The target is KJ859_02245, a UPF0102 family protein from the Patescibacteria group. Its site combines a helical face near the N-terminus with an exposed strand edge near the C-terminus.

Target sequence: MPNSKEIGEIGEEIARRYLEEKGYKILTKNFFKTANGLKIGEIDIVAQKQGVIIFFEVKTLSNGTRFAPESKINFQKQGKISKIAQIWLDENSVPQESLWQIDALAIVLDFCSRKARISHFQNI

The starting design is a 65-residue minibinder: DEDGRNFVRLVDFFKDFIADYRREKEPEGISELDLYLAELFEEYGEELSMDEQIAIFLHLLRKAQ

Structure prediction before any mutation:
């Protein structure tokens, strides 16, 4: 059975495909910044749909956790994500008036039923 | 919320990933082992155990990175 890192890798790839099938264009994966070797923030996926840039936080649980509903998933505070999102926008020369938002994807892997459940929370 | 209850069969997700992997790697050349694993999954993936499916997926995912 996969470890927690491998569970995350599976979940992020499921997220990428889910977004592509929904018409998102994937711009960046695993964007992060460090200060003195410490990771100060990260965004799992940056995508675009209909002219809007969307910053995604992706969290994955497996049914190896005893109760793995989406309600057990902790997402980063909006203020921290917004700061990292601004860095990405600046680095990619995106005009300040451009539309963007922060979304979350919760992915629950059930290896017994051999299925994944994907929940998309928009504009958090 | 356009999608709050979506489910995906893992074997279908893995097959789709492998198809994309082959499409990207065939013009550049794909190793004999990686091609064998991809073809094995495409032909017999439903008959593989979950552990075998995950092992092949993770192997190819790391090659794609």
């Amino acid at each position: 059975m996969p470890n927690s890192k491998e569970i995350g890798e599976i979940g992020e790839e499921i997220a990428r495909r889910y977004l592509e099938e929904k018409g998102y264009k994937i711009l960046t994966k695993n964007f992060f910044k460090t200060a003195n070797g410490l990771k100060i923030g990260e965004i799992d996926i940056v995508a675009q749909k209909q002219g809007v840039i969307i910053f995604f936080e992706v969290k994955t649980l497996s049914n190896g956790t005893r109760f793995a509903p989406e309600s057990k998933i902790n997402f980063q505070k909006q203020g921290k994500i917004s700061k990292i999102a601004q860095i990405w926008l600046d680095e990619n020369s995106v005009p300040q008036e451009s539309l963007w938002q922060i979304d979350a994807l919760a992915i629950v892997l059930d290896f017994c039923s051999r299925k994944a459940r994907i929940s998309h929370f928009q504009n958090i | 919320d356009e999608d709050g209850r979506n489910f995906v069969r893992l074997v279908d997700f893995f097959k789709d990933f492998i198809a994309d992997y082959r499409r990207e790697k065939e013009p550049e050349g794909i190793s004999e082992l990686d091609l064998y694993l991809a073809e094995l999954f495409e032909e017999y993936g439903e008959e593989l155990s979950m552990d075998e499916q995950i092992a092949i997926f993770l192997h190819l995912l790391r090659k794609a990175q």

The binder's short strand pairs with the target's backbone from R114 to I118, while its first and third helices cover target I10, E13, I14, R17 and F111. All the structures and outcomes here are computed predictions, and none comes from an experiment.

The first mutant combines D20→Y and D51→N. Binder D20, in the first helix, forms a salt bridge with target R17, and D51, in the third, rests against target M1. Judged against the starting design, the predicted hold on the target is neither firmer nor looser. Y20 only grazes target R16, and N51 only grazes M1. Binder D16 picks up a salt bridge to R17, which may cover the loss. Neither swap is kept.

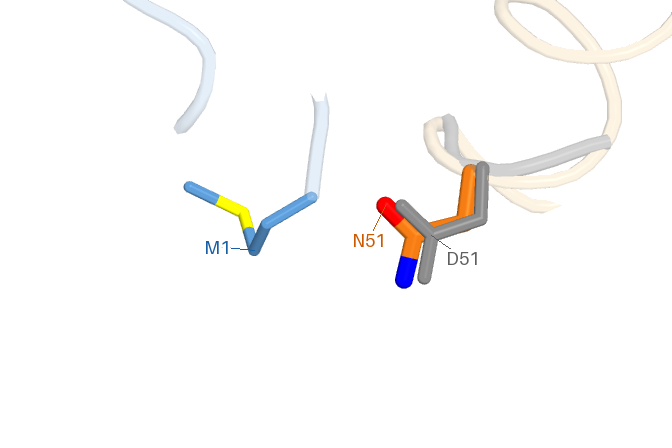
The D51→N swap beside target M1, with the old side chain in gray, the new one in orange and the target in blue. These views use one predicted model apiece and draw its polar contacts as dashes; some don't hold up in repeat predictions, and the text doesn't count them.

Next is N6→R, at a strand position whose backbone hydrogen bonds to that of target I118. The computed verdict is essentially unchanged binding, so the starting design stays. Arginine keeps the pairing, as one expects of a main-chain bond, while binder L48 loses its backbone hydrogen bond to target R114.

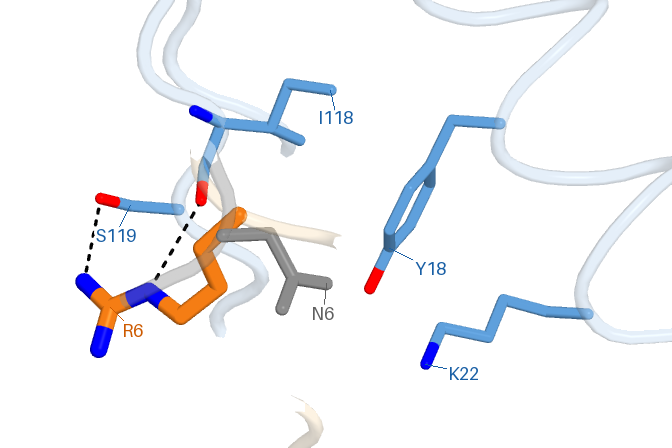
The N6→R swap among target Y18, K22, I118 and S119.

R5→D and R9→D reverse two charges. Binder R5, in the loop before the strand, brushes target I118, and R9, in the strand, brushes target R114 and K115. Should both swaps be made, recognition of the target is predicted to improve greatly, and this becomes the best design so far. D5 lies against target R117 and forms a salt bridge with it, while D9 stays at the fringe. Binder V11 also reaches target R114 and binder L61 reaches target E9, although the L48 hydrogen bond goes. This stretch of the target is rich in positive charge, so acids probably suit it better than arginines, but the two swaps cannot be credited separately.

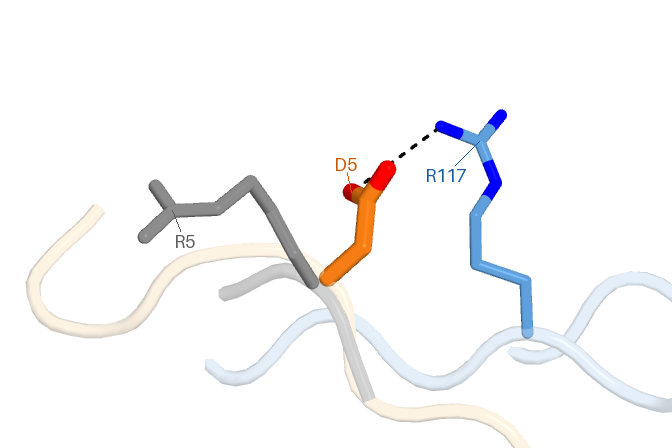
The R5→D swap with target R117.

E2→Q removes a charge from the binder's N-terminal loop, where E2 skims target H120 and Q122. The modelled hold is about as firm as that of the best design so far, and E2 stays. Q2 finds no lasting contact, which suggests that the position contributes little.

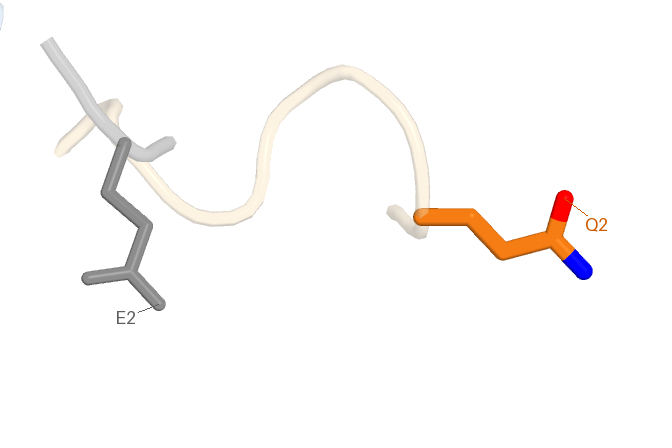
The E2→Q swap, with the old binder laid onto the new pose and no target residue near enough to draw.

E2→D with D5→E shortens one acid in that loop and lengthens another. Binder E2 is peripheral, whereas D5 holds the salt bridge to target R117. The predicted verdict is unchanged binding, and the pair is set aside. Neither new residue settles on the target. Since the bridge can go at so little cost, the earlier gain may owe more to overall charge than to that one ion pair.

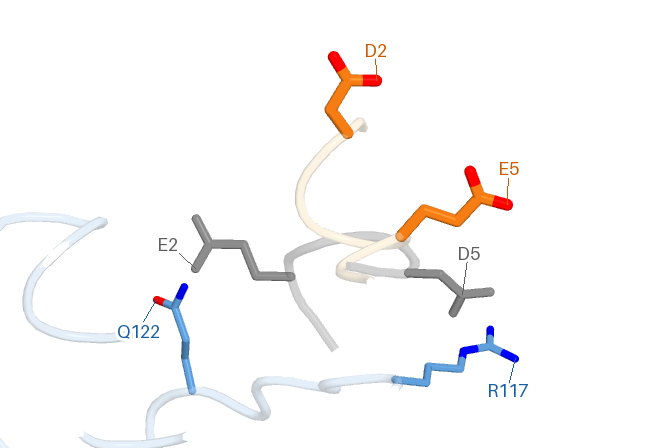
The D5→E and E2→D swaps with target R117 and Q122.

D1→W and F57→Y alter the binder's first residue, which has no stable partner, and a third-helix ring lying on target I10 and E13. With both in place, recognition is expected to deteriorate, so they are dropped. W1 reaches target F121, but Y57 retains only I10, and binder F17 and L61 lose their packing on target E13 and E9 respectively. The added hydroxyl may disturb the fit between the helices, though the tryptophan could share the blame.

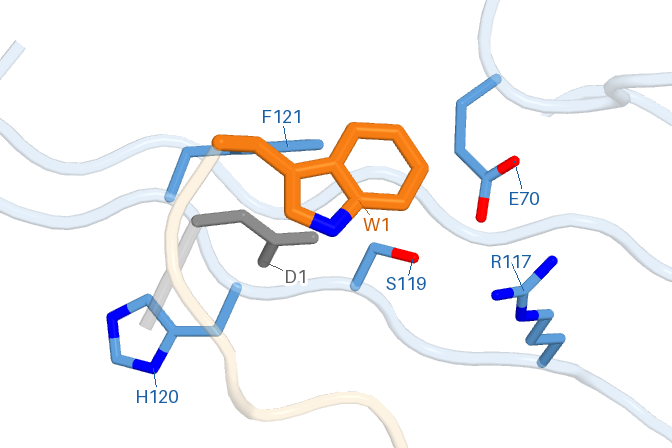
The D1→W swap near target E70, R117, S119, H120 and F121.

F57→W, on its own, enlarges the ring that covers target I10 and E13. Against the best design so far, this mutant's predicted hold is looser, and F57 remains. Tryptophan still touches both residues, but binder L61 again comes away from target E9. The space seems to be sized for phenylalanine, with anything larger unsettling its neighbours.

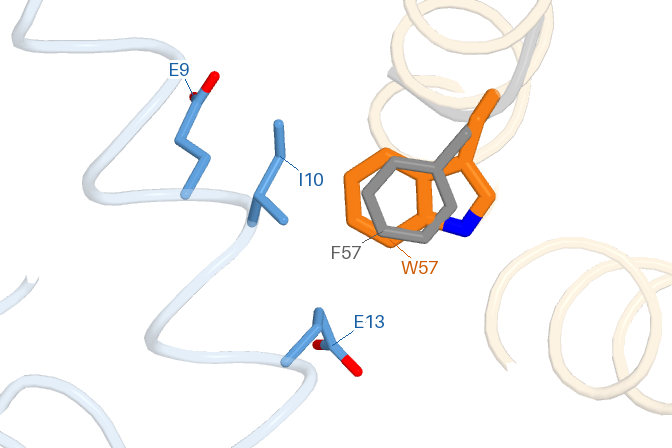
The F57→W swap against target E9, I10 and E13.

N6→R now returns alongside V8→I. In the current strand, N6 touches target Y18 and pairs with I118, while V8 pairs with target A116. The computed verdict is improved binding, and both swaps are carried forward. The backbone bonds survive, and R6 lies along target Y18 and I118 and forms a salt bridge with target E21. I8 packs against target I14 and A116, and binder L10 gains contact with A116. Isoleucine's extra carbon plausibly fills a hydrophobic gap. Arginine alone made no real difference earlier, but that was in another background, so either swap could contribute here.

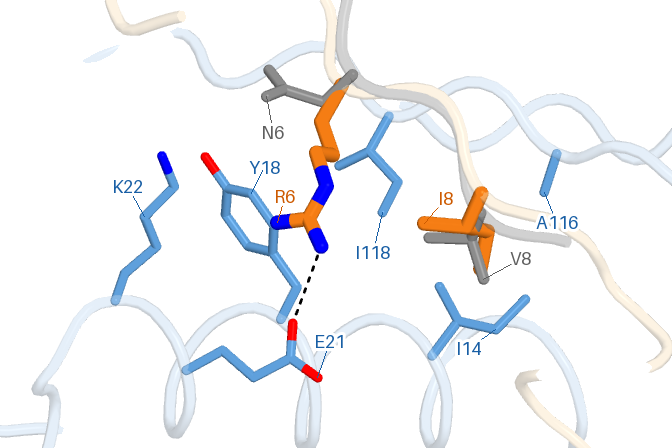
The N6→R and V8→I swaps with target I14, Y18, E21, K22, A116 and I118.

D5→Y and R62→L each remove a charge. Binder D5 now has a hydrogen bond to target S119 as well as its R117 bridge, and R62, in the third helix, bridges target E6 and E9. Should these swaps be made, modelled recognition deteriorates sharply, so neither is kept. Y5 rests on R117 and S119 without the polar bonds, and L62 has no settled contact. Binder D3 gains a hydrogen bond to target Q122, while D51 loses one to target M1. Losing D5's bridge was tolerated before, so I suspect R62, though this mutant cannot separate them.

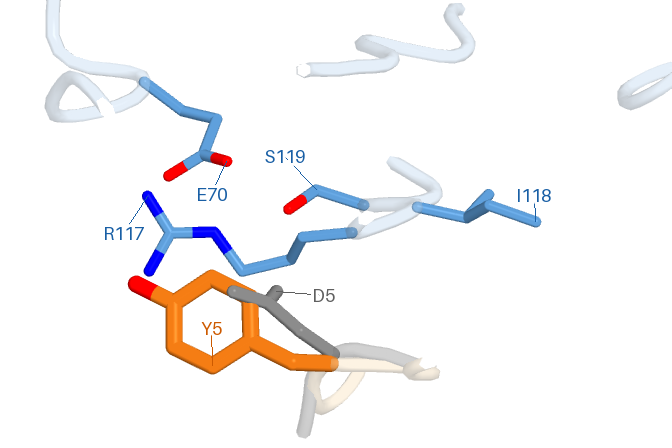
The D5→Y swap with target E70, R117, I118 and S119.

D20→P and E46→S change the first-helix partner of target R17 and a loop residue that grazes target R114. The predicted hold is far looser than that of the best design so far, which stands. Neither new residue engages the target, and binder D16 again takes up a bridge to R17. Tyrosine at position 20 also gave up the bridge, without evident harm, so the likelier cause is proline distorting the helix. A contribution from S46 remains possible.

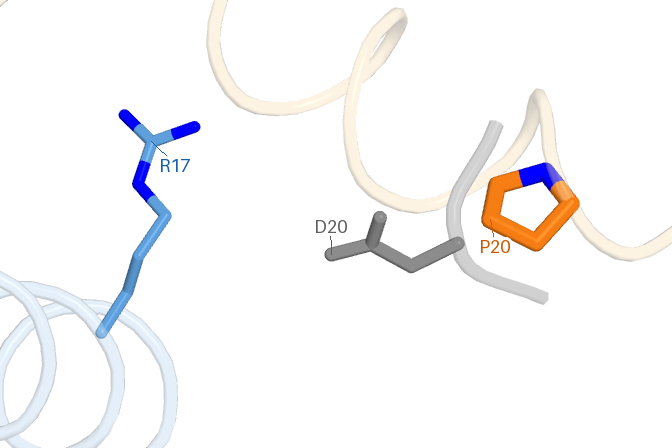
The D20→P swap beside target R17.

E52→A trims a third-helix glutamate that has no regular contact with the target. The verdict is a predicted improvement in binding, making this the best design so far. Alanine makes no steady contact either, so the interface does not explain the result. Its strong preference for helices might steady this part of the binder.

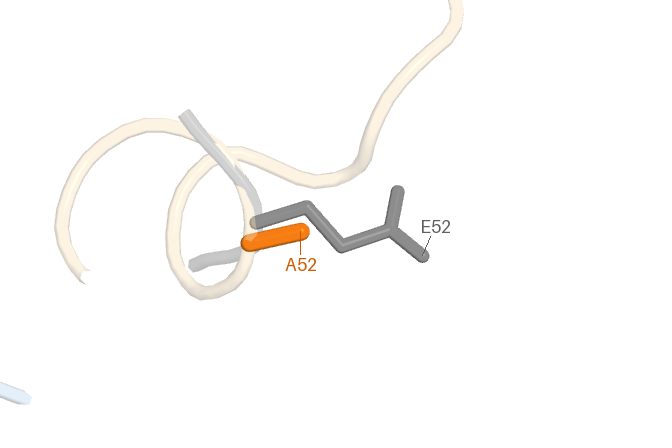
The E52→A swap, with no target residue close enough to show.

D16→E lengthens a first-helix acid that now lies against target R17 and forms a salt bridge with it. With this swap, recognition is expected to continue much as before, and D16 is retained. Glutamate keeps the bridge but loses the packing and approaches the like charge of target E21, so the extra reach appears to buy nothing.

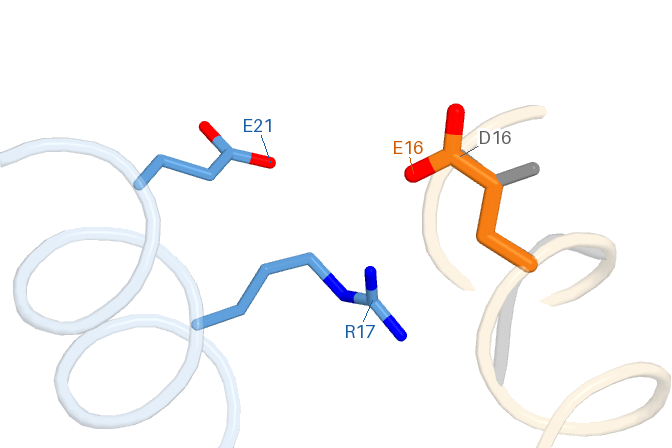
The D16→E swap with target R17 and E21.

F7→Y comes together with I54→V. Binder F7, in the strand, lies on target F67 and R117, and I54, in the third helix, lies on target P2 and F111. The computed hold is neither firmer nor looser, and the pair is not adopted. Y7 keeps R117 but leaves F67, while V54 keeps both partners and adds target I10. Both swaps may be harmless, or small effects may cancel.

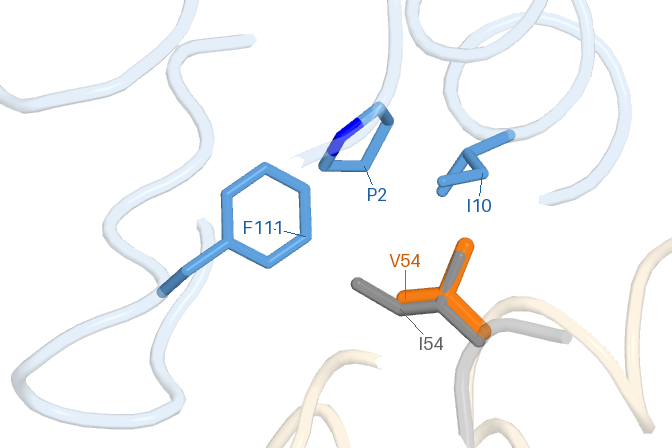
The I54→V swap among target P2, I10 and F111.

L10→A cuts back the leucine at the start of the first helix, which nestles among target F111, R114, K115 and A116 and shares a backbone hydrogen bond with R114. The predicted verdict is greatly reduced binding, so L10 stays. The mutant cannot be placed reliably on the target, leaving no new contacts to interpret. Alanine could still make the backbone bond, so I infer that the leucine side chain is an anchor.

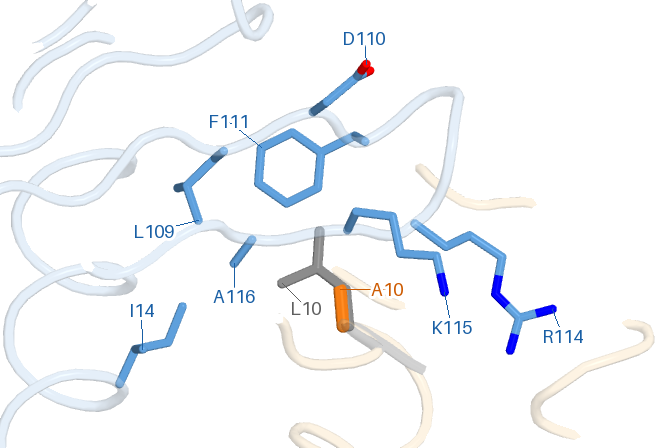
The L10→A swap with target I14, L109, D110, F111, R114, K115 and A116.

I8→V and A52→E restore two starting residues. Binder I8 touches target I14 and A116, while A52 has no partner on the target. Should both be reverted, recognition is predicted to deteriorate, so I8 and A52 remain. V8 keeps the backbone bond to A116 but loses both packing contacts, and E52 stays unengaged. This fits a role for isoleucine's bulk, although undoing the favorable alanine could account for the decline by itself.

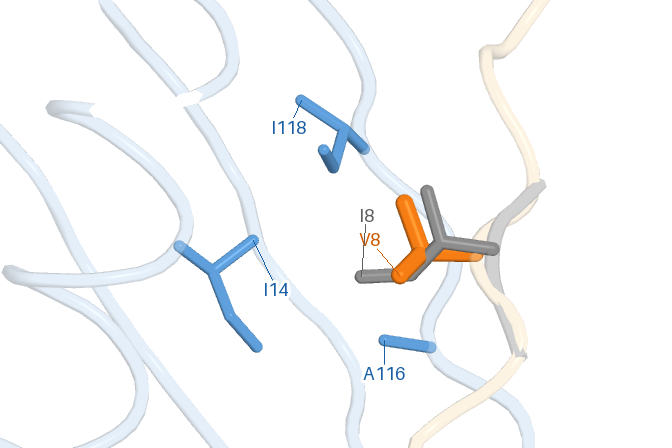
The I8→V swap with target I14, A116 and I118.

I54→W puts a large ring where the binder's isoleucine meets target P2 and F111. Compared with the best design so far, the modelled hold is much looser, and the swap is discarded. W54 lies on target M1 and P2 and loses F111, while binder L58 gains contact with target I10. The ring is probably too big for the space beside F111.

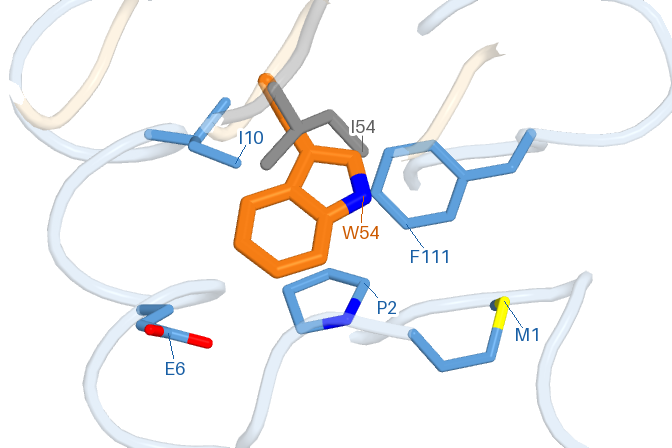
The I54→W swap with target M1, P2, E6, I10 and F111.

I54→V, now alone, shortens that same contact with target P2 and F111 by a carbon. The computed verdict is unchanged binding, and I54 stays. Valine again touches target P2, I10 and F111, suggesting that either small branched side chain fits.

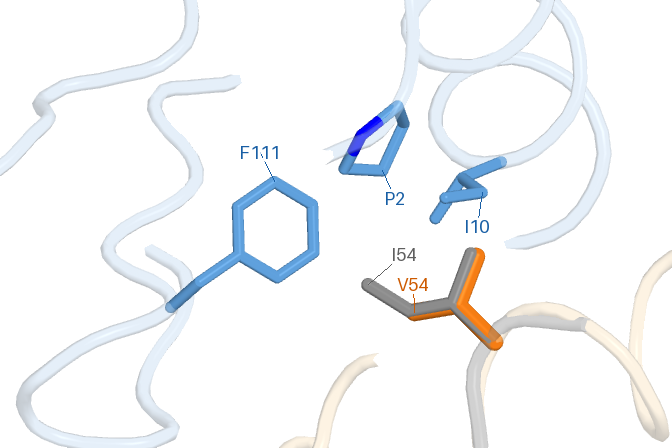
The lone I54→V swap beside target P2, I10 and F111.

F7→Y, also alone, adds a hydroxyl to the strand ring lying on target F67 and R117. Should it be made, predicted recognition continues essentially unaltered, and F7 is kept. Tyrosine stays on R117 and lets go of F67, so that second contact seems dispensable.

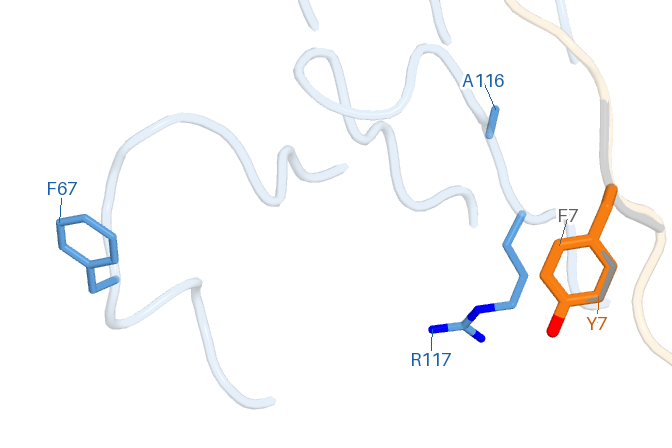
The F7→Y swap with target F67, A116 and R117.

The best design overall carries R5→D, N6→R, V8→I, R9→D and E52→A. It is predicted to bind far better than the start, with a confidently modelled interface.

Its sequence is: DEDGDRFIDLVDFFKDFIADYRREKEPEGISELDLYLAELFEEYGEELSMDAQIAIFLHLLRKAQ

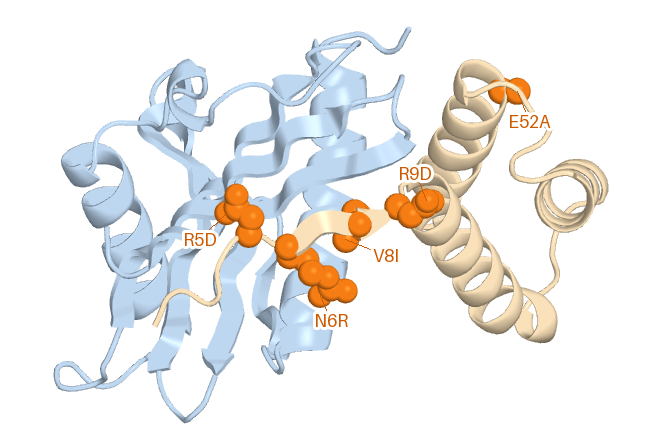
The whole final complex, with the target in pale blue, the binder in pale orange and the side chains that differ from the start as orange spheres.

For this target, the predictions favor a binder strand paired with the backbone of target R114, A116 and I118, with acids in place of arginines at binder positions 5 and 9, facing target R117 and K115. They favor R6 and I8 as a pair, reaching target E21 and I14, and accept phenylalanine or tyrosine at position 7. The hydrophobic contact appears to rest on binder L10, a small branched residue at 54 and phenylalanine at 57, supported by F13, F17, M50, L58 and L61, which were not varied.

Around that core, the favored design offers target R17 an acid from binder position 16 or 20, keeps R62 opposite target E6 and E9, and has alanine at 52, away from the interface. The predictions argue against trimming L10 to alanine or putting tryptophan at 54 or 57. Less certainly, since each came with a second swap, they also disfavor proline at 20, tyrosine at 57 and losing the positive charge at 62.